The target is a helix-turn-helix protein from Micromonospora.

Target sequence: MNAFDRLINPAWPNPTDGPAQRARAIARMYRTHLRAQNTRLCDQADEVAAEFGETWMLEREQLVEPEQEVTTAEAAELVHVQPHTIRQWATAKHPEDQSKTLLPRFGRRGKETLYLAGAVLEAALAVRRAQQKRTQSLH

Starting binder sequence: MIDLSKFSKEQQEEILRRAYRLKNLIEEVKGKSPEEISEILKRKVRVPKKPKKALKYFINFIIQIAFNLPEDEADEVLEFALKLKEELN

Folding the sequences together gives this model.
């Protein structure tokens, strides 16, 4: 089911929803359609709503917490690399401290290796810095 | 580096909007104490109450969003993250 199908056929109403919750659900559907059609107008409407203290319809940044456990595939998606790159990082030495593994393993879930999301982000940052230093030193 | 050509125009606009929100947040927290930064962050994102832990979460959030930015903008925000990380040590 694509995003548009979910907008026009949501798993709603929740039987326990009150009138305010239902009104907010309808407003979110309208907002989603408005955003798809005219992002600037949607942003203007959001700013007006926020000035009245109505921020419930704004998406908060959905961010992965540093202590969240992720699989190899989830780690790859988080930093936009291939899964094999994550596995390479797990055996590589840190470019700024060769006594440390670039991406330490955290645990296992069955056959899946688990990493901490914060460690994945730190590893990706370290790799980017090392690449920048090599590019700058090519002269 | 993120390749924007693989995303729809709508996705590209959302990526840029997130980048500008992050830049505005970075400007808002510049020069402030860890306690002040923590209070600002609690209004904008979900972070722990303790200031040092909130800053560690913020550093990780900057890195997460940077991987959705064009390379030059990503480098700018990542340099800020590195400076903030050094101040925590």
């Amino acid at each position: 089911m694509n995003a548009f199908d979910r907008l026009i056929n949501p798993a709603w109403p929740n039987p326990t929803d009150g009138p305010a919750q239902r009104a907010r659900a309808i407003a979110r559907m309208y907002r989603t359609h408005l955003r798809a059609q005219n992002t600037r107008l949607c942003d203007q409407a959001d700013e007006v709503a926020a000035e009245f203290g109505e921020t419930w319809m704004l998406e908060r940044e959905q961010l992965v917490e540093p202590e969240q456990e992720v699989t190899t595939a989830e780690a790859a998606e988080l930093v936009h690399v291939q899964p094999h790159t994550i596995r390479q990082w797990a055996t590589a030495k840190h470019p700024e401290d060769q006594s440390k593994t670039l991406l330490p393993r955290f645990g296992r879930r069955g056959k899946e290796t688990l990493y901490l999301a914060g460690a994945v982000l730190e590893a990706a940052l370290a790799v980017r810095r090392a690449q920048q230093k090599r590019t700058q030193s090519l002269h | 580096m993120i390749d924007l050509s693989k995303f729809s125009k709508e996705q590209q606009e959302e990526i840029l909007r997130r980048a500008y929100r992050l830049k505005n947040l970075i400007e808002e927290v510049k020069g402030k104490s860890p306690e002040e930064i923590s209070e600002i962050l609690k209004r904008k994102v979900r972070v722990p109450k303790k200031p040092k832990k909130a800053l560690k979460y913020f550093i990780n959030f900057i890195i997460q969003i940077a991987f959705n930015l064009p390379e030059d903008e990503a480098d700018e925000v990542l340099e800020f993250a590195l400076k903030l990380k050094e101040e925590l040590n």

All structures and outcomes here are computed predictions, not measurements.

## Round 1

What's the verdict on swapping the binder's R to E at position 21, N to H at 68 and D to I at 75?

Unfavourable, with weaker predicted binding. R21 only grazes target E59, but N68 hydrogen-bonds to target H80, and D75 forms a salt bridge with target R128 that isoleucine cannot make. The variant has no reliable pose, so the start remains the running best.

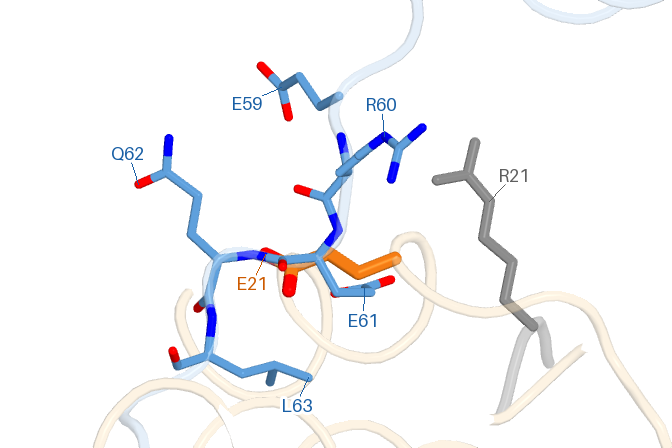
R to E at 21 near target E59 and E61, with old side chains gray, new ones orange and target residues blue. Dashes in these pictures mark polar contacts in a single prediction; the text goes by what most predictions agree on, which may be fewer bonds.

## Round 2

With E to V at position 14, F to Y at 61 and L to K at 78, does the binder hold more tightly?

No, predicted binding is weaker, and the pose is uncertain. Valine cannot keep E14's salt bridge to target R35. Lysine may also suit L78's place poorly, against the target's greasy L125 and positive R128.

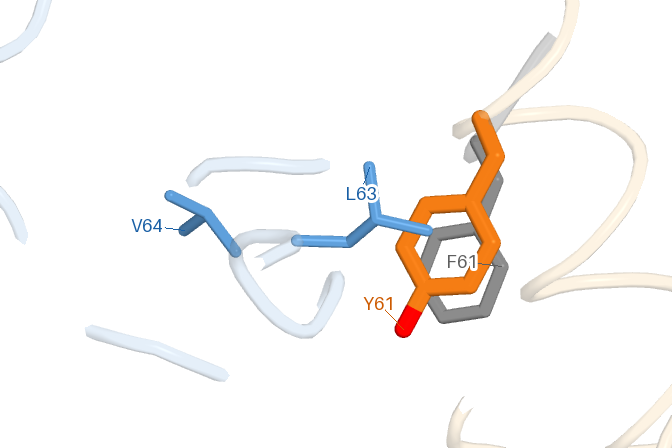
F to Y at 61 beside target L63 and V64.

## Round 3

Do R to E at position 46, F to I at 61 and L to D at 78 raise, lower or preserve binding?

They lower predicted binding sharply, leaving no dependable pose. Reversing the charge of loop residue R46 could turn its salt bridge with target E65 into repulsion, while aspartate offers target L125 little to pack against.

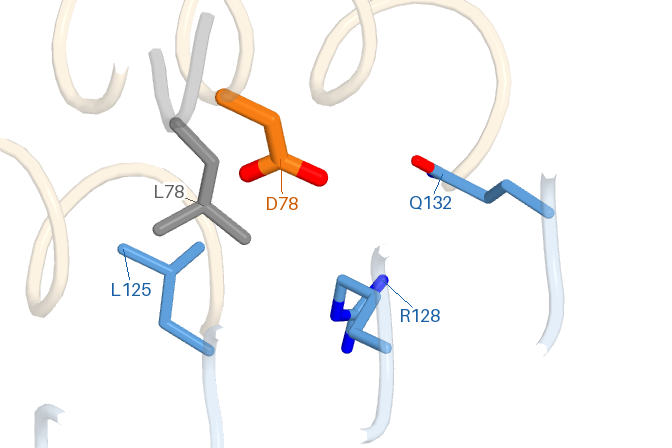
L to D at 78 beside target L125 and R128.

## Round 4

Do E to D at position 14, R to E at 17 and Q to K at 64 make a gain, a loss or neither?

A large predicted loss, with no trustworthy pose. R17 pairs with target D43, which glutamate would repel. Q64 lies against target L63, V64 and L121 and hydrogen-bonds to V64's backbone, probably an awkward place for a charge.

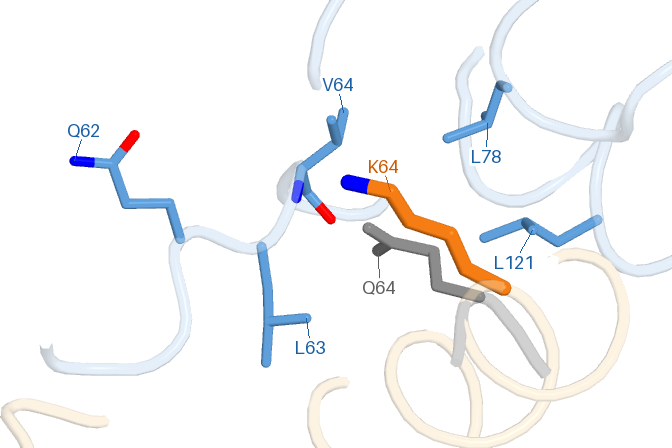
Q to K at 64 among target L63, V64 and L121.

## Round 5

Do E to F at position 14 and F to L at 61 help, hurt or do neither?

They hurt predicted binding, and the pose is unresolved. One swap removes the charge that pairs with target R35, and the other shrinks the side chain resting on target L63. Either could be responsible.

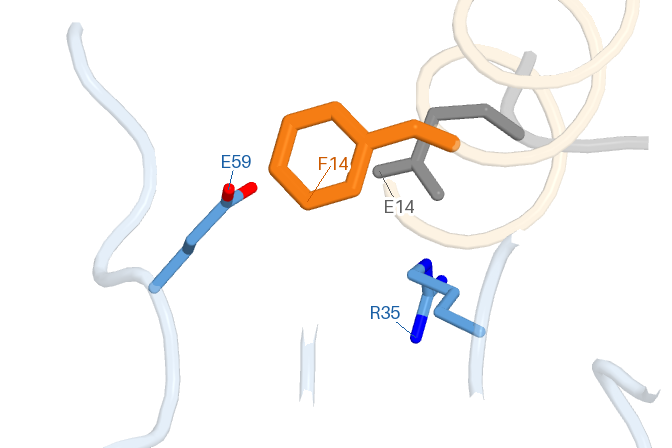
E to F at 14 near target R35 and E59.

## Round 6

Are R to Y at position 21 and L to V at 55 harmful or helpful?

Very helpful, the prediction suggests. Where R21 made little contact, Y21 in the first helix packs against target I8, P10 and N14 and hydrogen-bonds to target D17. The pose shifts, bringing binder R18 and L25 onto target I8 and L7, while binder E14 and R46 lose their original salt bridges.

Position 55 makes no steady contact either way, so tyrosine is the likelier cause, though it is not tested alone. Both swaps enter the running best.

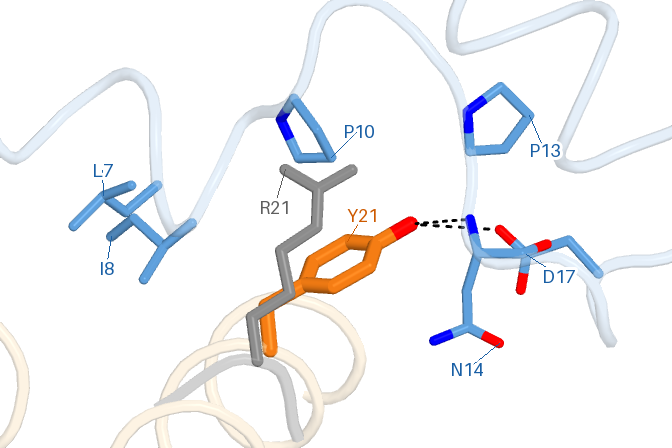
R to Y at 21 beside target I8, P10, N14 and D17.

## Round 7

What's the verdict on Y to N at position 21 with N to V at 68?

Strongly unfavourable in the prediction, with no credible pose. Asparagine lacks the ring that covers target I8 and P10, and valine's side chain cannot hydrogen-bond to target H80.

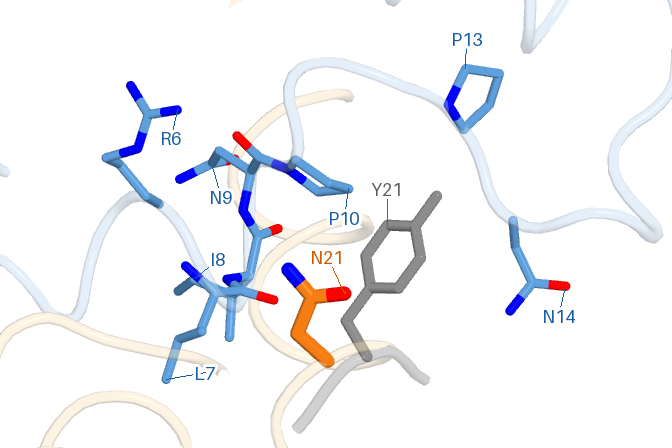
Y to N at 21 near target I8, P10 and N14.

## Round 8

With F to V at position 67, N to S at 68 and E to D at 71, does the binder outdo the running best?

No, predicted binding is much weaker, in a different pose. V67 still touches target V79 and A124 but loses the backbone hydrogen bond to target H80, which S68 only brushes. D71 keeps the salt bridge to target R128, so the smaller side chains at 67 and 68 look more suspect.

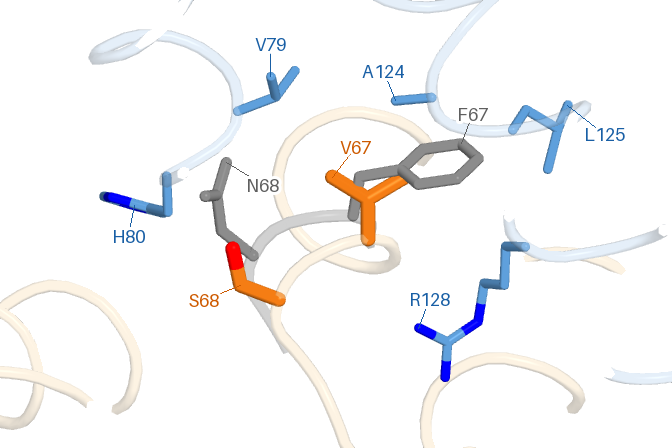
F to V at 67 and N to S at 68 near target V79, H80 and A124.

## Round 9

Do Y to A at position 21, V to P at 77 and L to Y at 82 raise, lower or preserve binding?

They raise predicted binding. A21 retains only the contact with target I8, so the ring there is evidently dispensable. In the last helix, Y82 keeps leucine's packing on target L125 and R129 and adds packing and a hydrogen bond with target E96, a plausible source of the gain.

Position 77 stays without steady contact, and binder E79 gains a salt bridge to target R129. All three swaps join the running best.

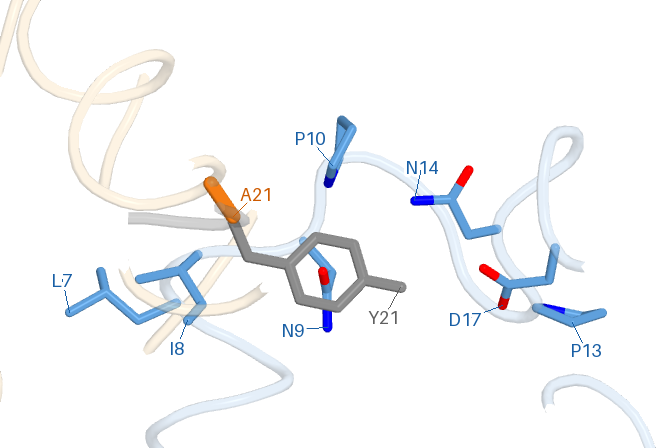
Y to A at 21 beside target I8 and P10.

## Round 10

Do F to Y at position 67 and N to F at 68 make a gain, a loss or neither?

A large predicted loss. Y67 still packs on target V79 and A124 and hydrogen-bonds to A124's backbone, while F68 leans on target H80. Both hydrogen bonds to H80 disappear, however, and the new contacts apparently cannot replace them.

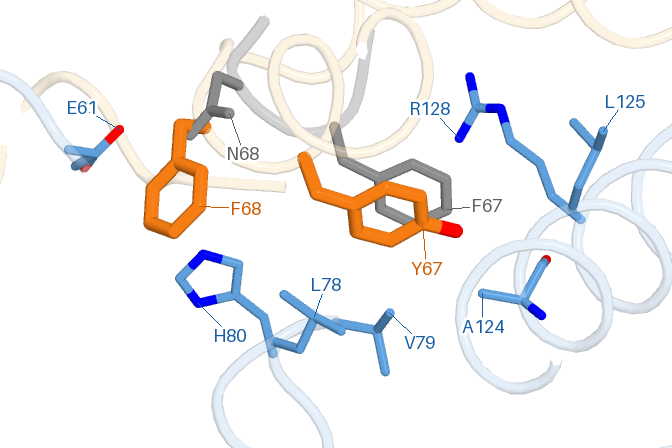
F to Y at 67 and N to F at 68 around target V79, H80 and A124.

## Round 11

Do R to H at position 17, I to V at 65 and L to I at 78 help, hurt or do neither?

They hurt predicted binding badly. H17 trades a hydrogen bond with target N9 for one with target D17. V65 keeps target L63 but exchanges F4 for I8, and I78 retains leucine's partners. These modest changes do not readily explain so large a drop.

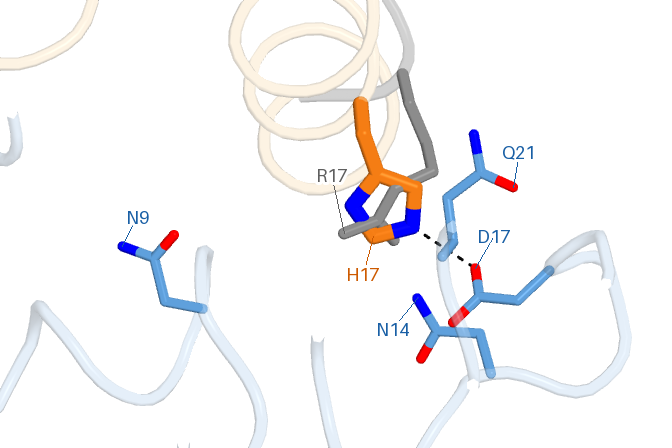
R to H at 17 near target N9 and D17.

## Round 12

Are A to Q at position 21, Q to E at 64 and F to E at 67 harmful or helpful?

Very harmful, the prediction suggests, and no pose is convincing. A21 touches target I8, Q64 sits among target L63, V64, L78 and L121, and F67 covers target V79 and A124. Burying two acids against such nonpolar surfaces is probably costly.

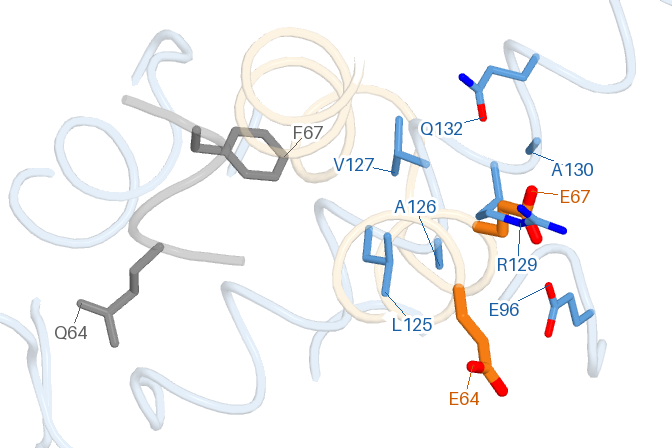
Q to E at 64 and F to E at 67, drawn with target E96, L125 and R129.

## Round 13

What's the verdict on R to M at position 17 with Y to F at 57?

Strongly unfavourable for predicted binding. M17 loses the hydrogen bond to target N9 and finds no steady partner. Y57 lies along the target's E65–E67 loop and hydrogen-bonds to E67, whereas F57, lacking the hydroxyl, touches only P66. Either loss could matter.

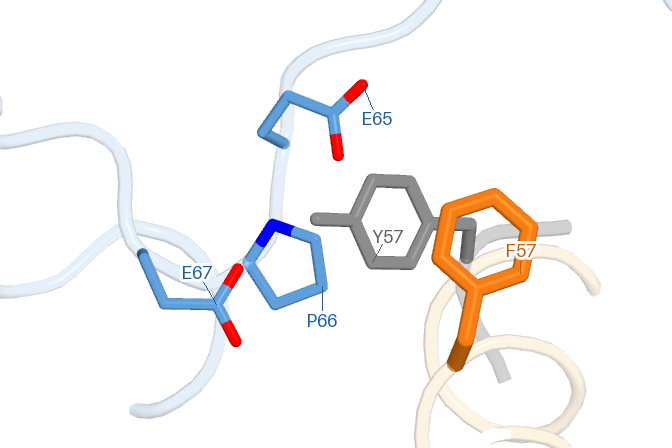
Y to F at 57 beside target E65, P66 and E67.

## Round 14

With F to E at position 67, E to D at 79 and Y to W at 82, does the binder hold more tightly?

No, predicted binding is far weaker, without a reliable pose. An acid again replaces the ring on target V79 and A124. The shorter D79 may also miss target R129, and W82 lacks tyrosine's hydroxyl for target E96.

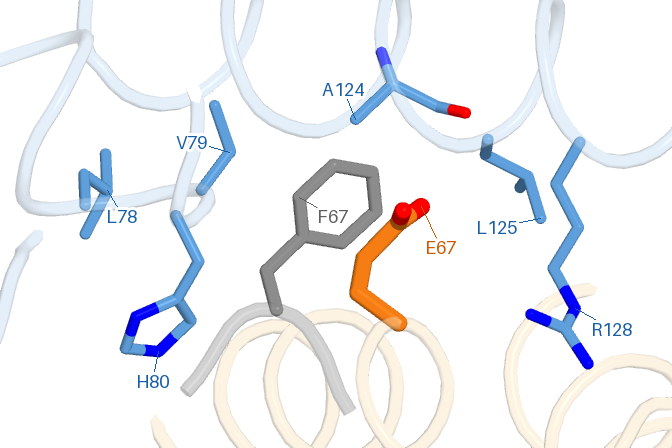
F to E at 67 near target V79, H80 and A124.

## Round 15

Do L to N at position 22 and R to N at 43 raise, lower or preserve binding?

They lower predicted binding. L22 packs on target I8, R43 merely skims target R6, and neither asparagine keeps a steady contact. Binder K44 also slips off target L7, so lost hydrophobic packing seems the likelier cause.

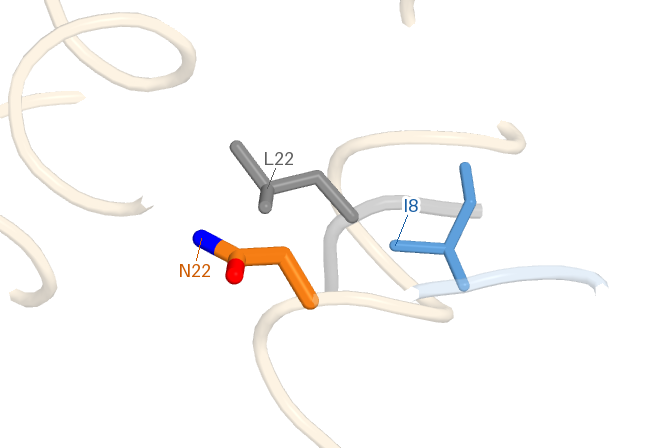
L to N at 22 beside target I8.

## Round 16

Do R to E at position 17, Q to F at 64 and E to L at 79 make a gain, a loss or neither?

A predicted loss, with a shifted pose. F64 still packs on target V64, L78 and L121, but loses L63 and the hydrogen bond to V64's backbone. E17 no longer reaches target N9, and L79 gives up the salt bridge to target R129. Nonpolar bulk apparently does not repay these polar links.

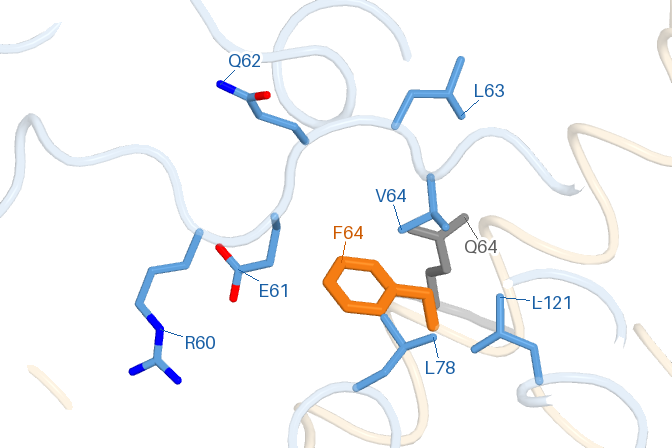
Q to F at 64 among target L63, V64, L78 and L121.

## Round 17

Do R to V at position 18, L to S at 41 and L to Y at 78 help, hurt or do neither?

They hurt predicted binding severely, and no clear pose emerges. Valine cannot keep R18's salt bridge to target D5, and tyrosine may crowd target L125 and R128. L41 has only a glancing contact with target L7.

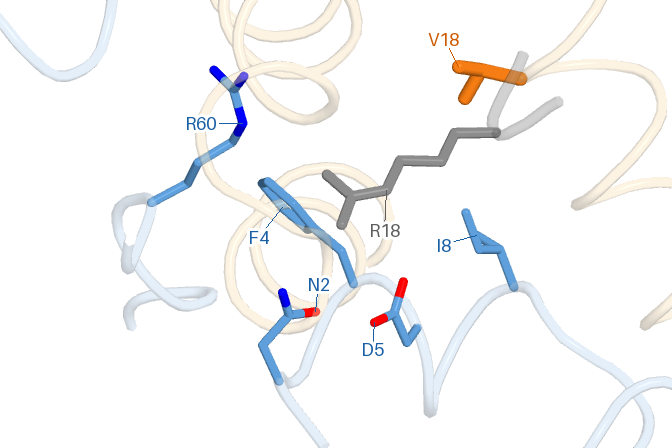
R to V at 18 near target D5 and I8.

## What this target wants

The best design comes from round 9 and is predicted to bind far better than the start. It carries R to A at position 21, L to V at 55, V to P at 77 and L to Y at 82.

Final binder sequence: MIDLSKFSKEQQEEILRRAYALKNLIEEVKGKSPEEISEILKRKVRVPKKPKKAVKYFINFIIQIAFNLPEDEADEPLEFAYKLKEELN

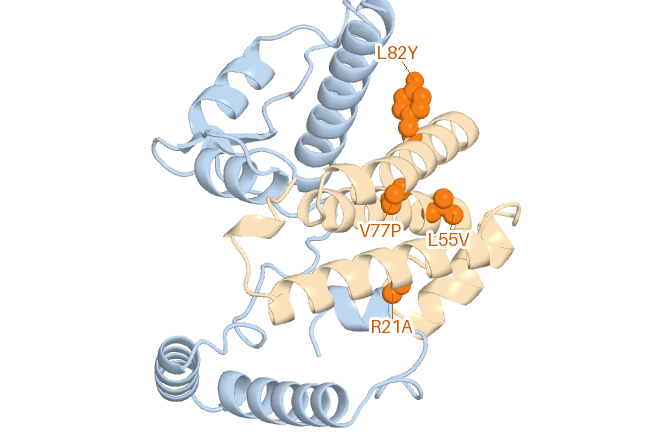
The final complex, with the target pale blue, the binder pale orange and changed side chains as orange spheres.

Because swaps always come in groups, preferences at single positions are inferences. The predictions favor a third helix that combines packing with well-placed hydrogen bonds. Binder F61 rests on target L7 and L63, and F67 on target V79 and A124. Binder Y57, Q64 and N68 hydrogen-bond to target E67, the V64 backbone and H80, respectively.

In the first helix, they favor R17 for target N9, R18 for target D5, and nonpolar cover for target L7 and I8 from positions 21, 22 and 25, with alanine sufficient at 21. In the last helix, they favor L78 and Y82 on target L125, with the tyrosine also reaching target E96, and acids at 71, 75 and 79 facing target R128 and R129.

The predictions argue against charges at binder positions 64, 67 and 78, and against removing the hydrogen-bonding groups at 17, 57, 64 and 68.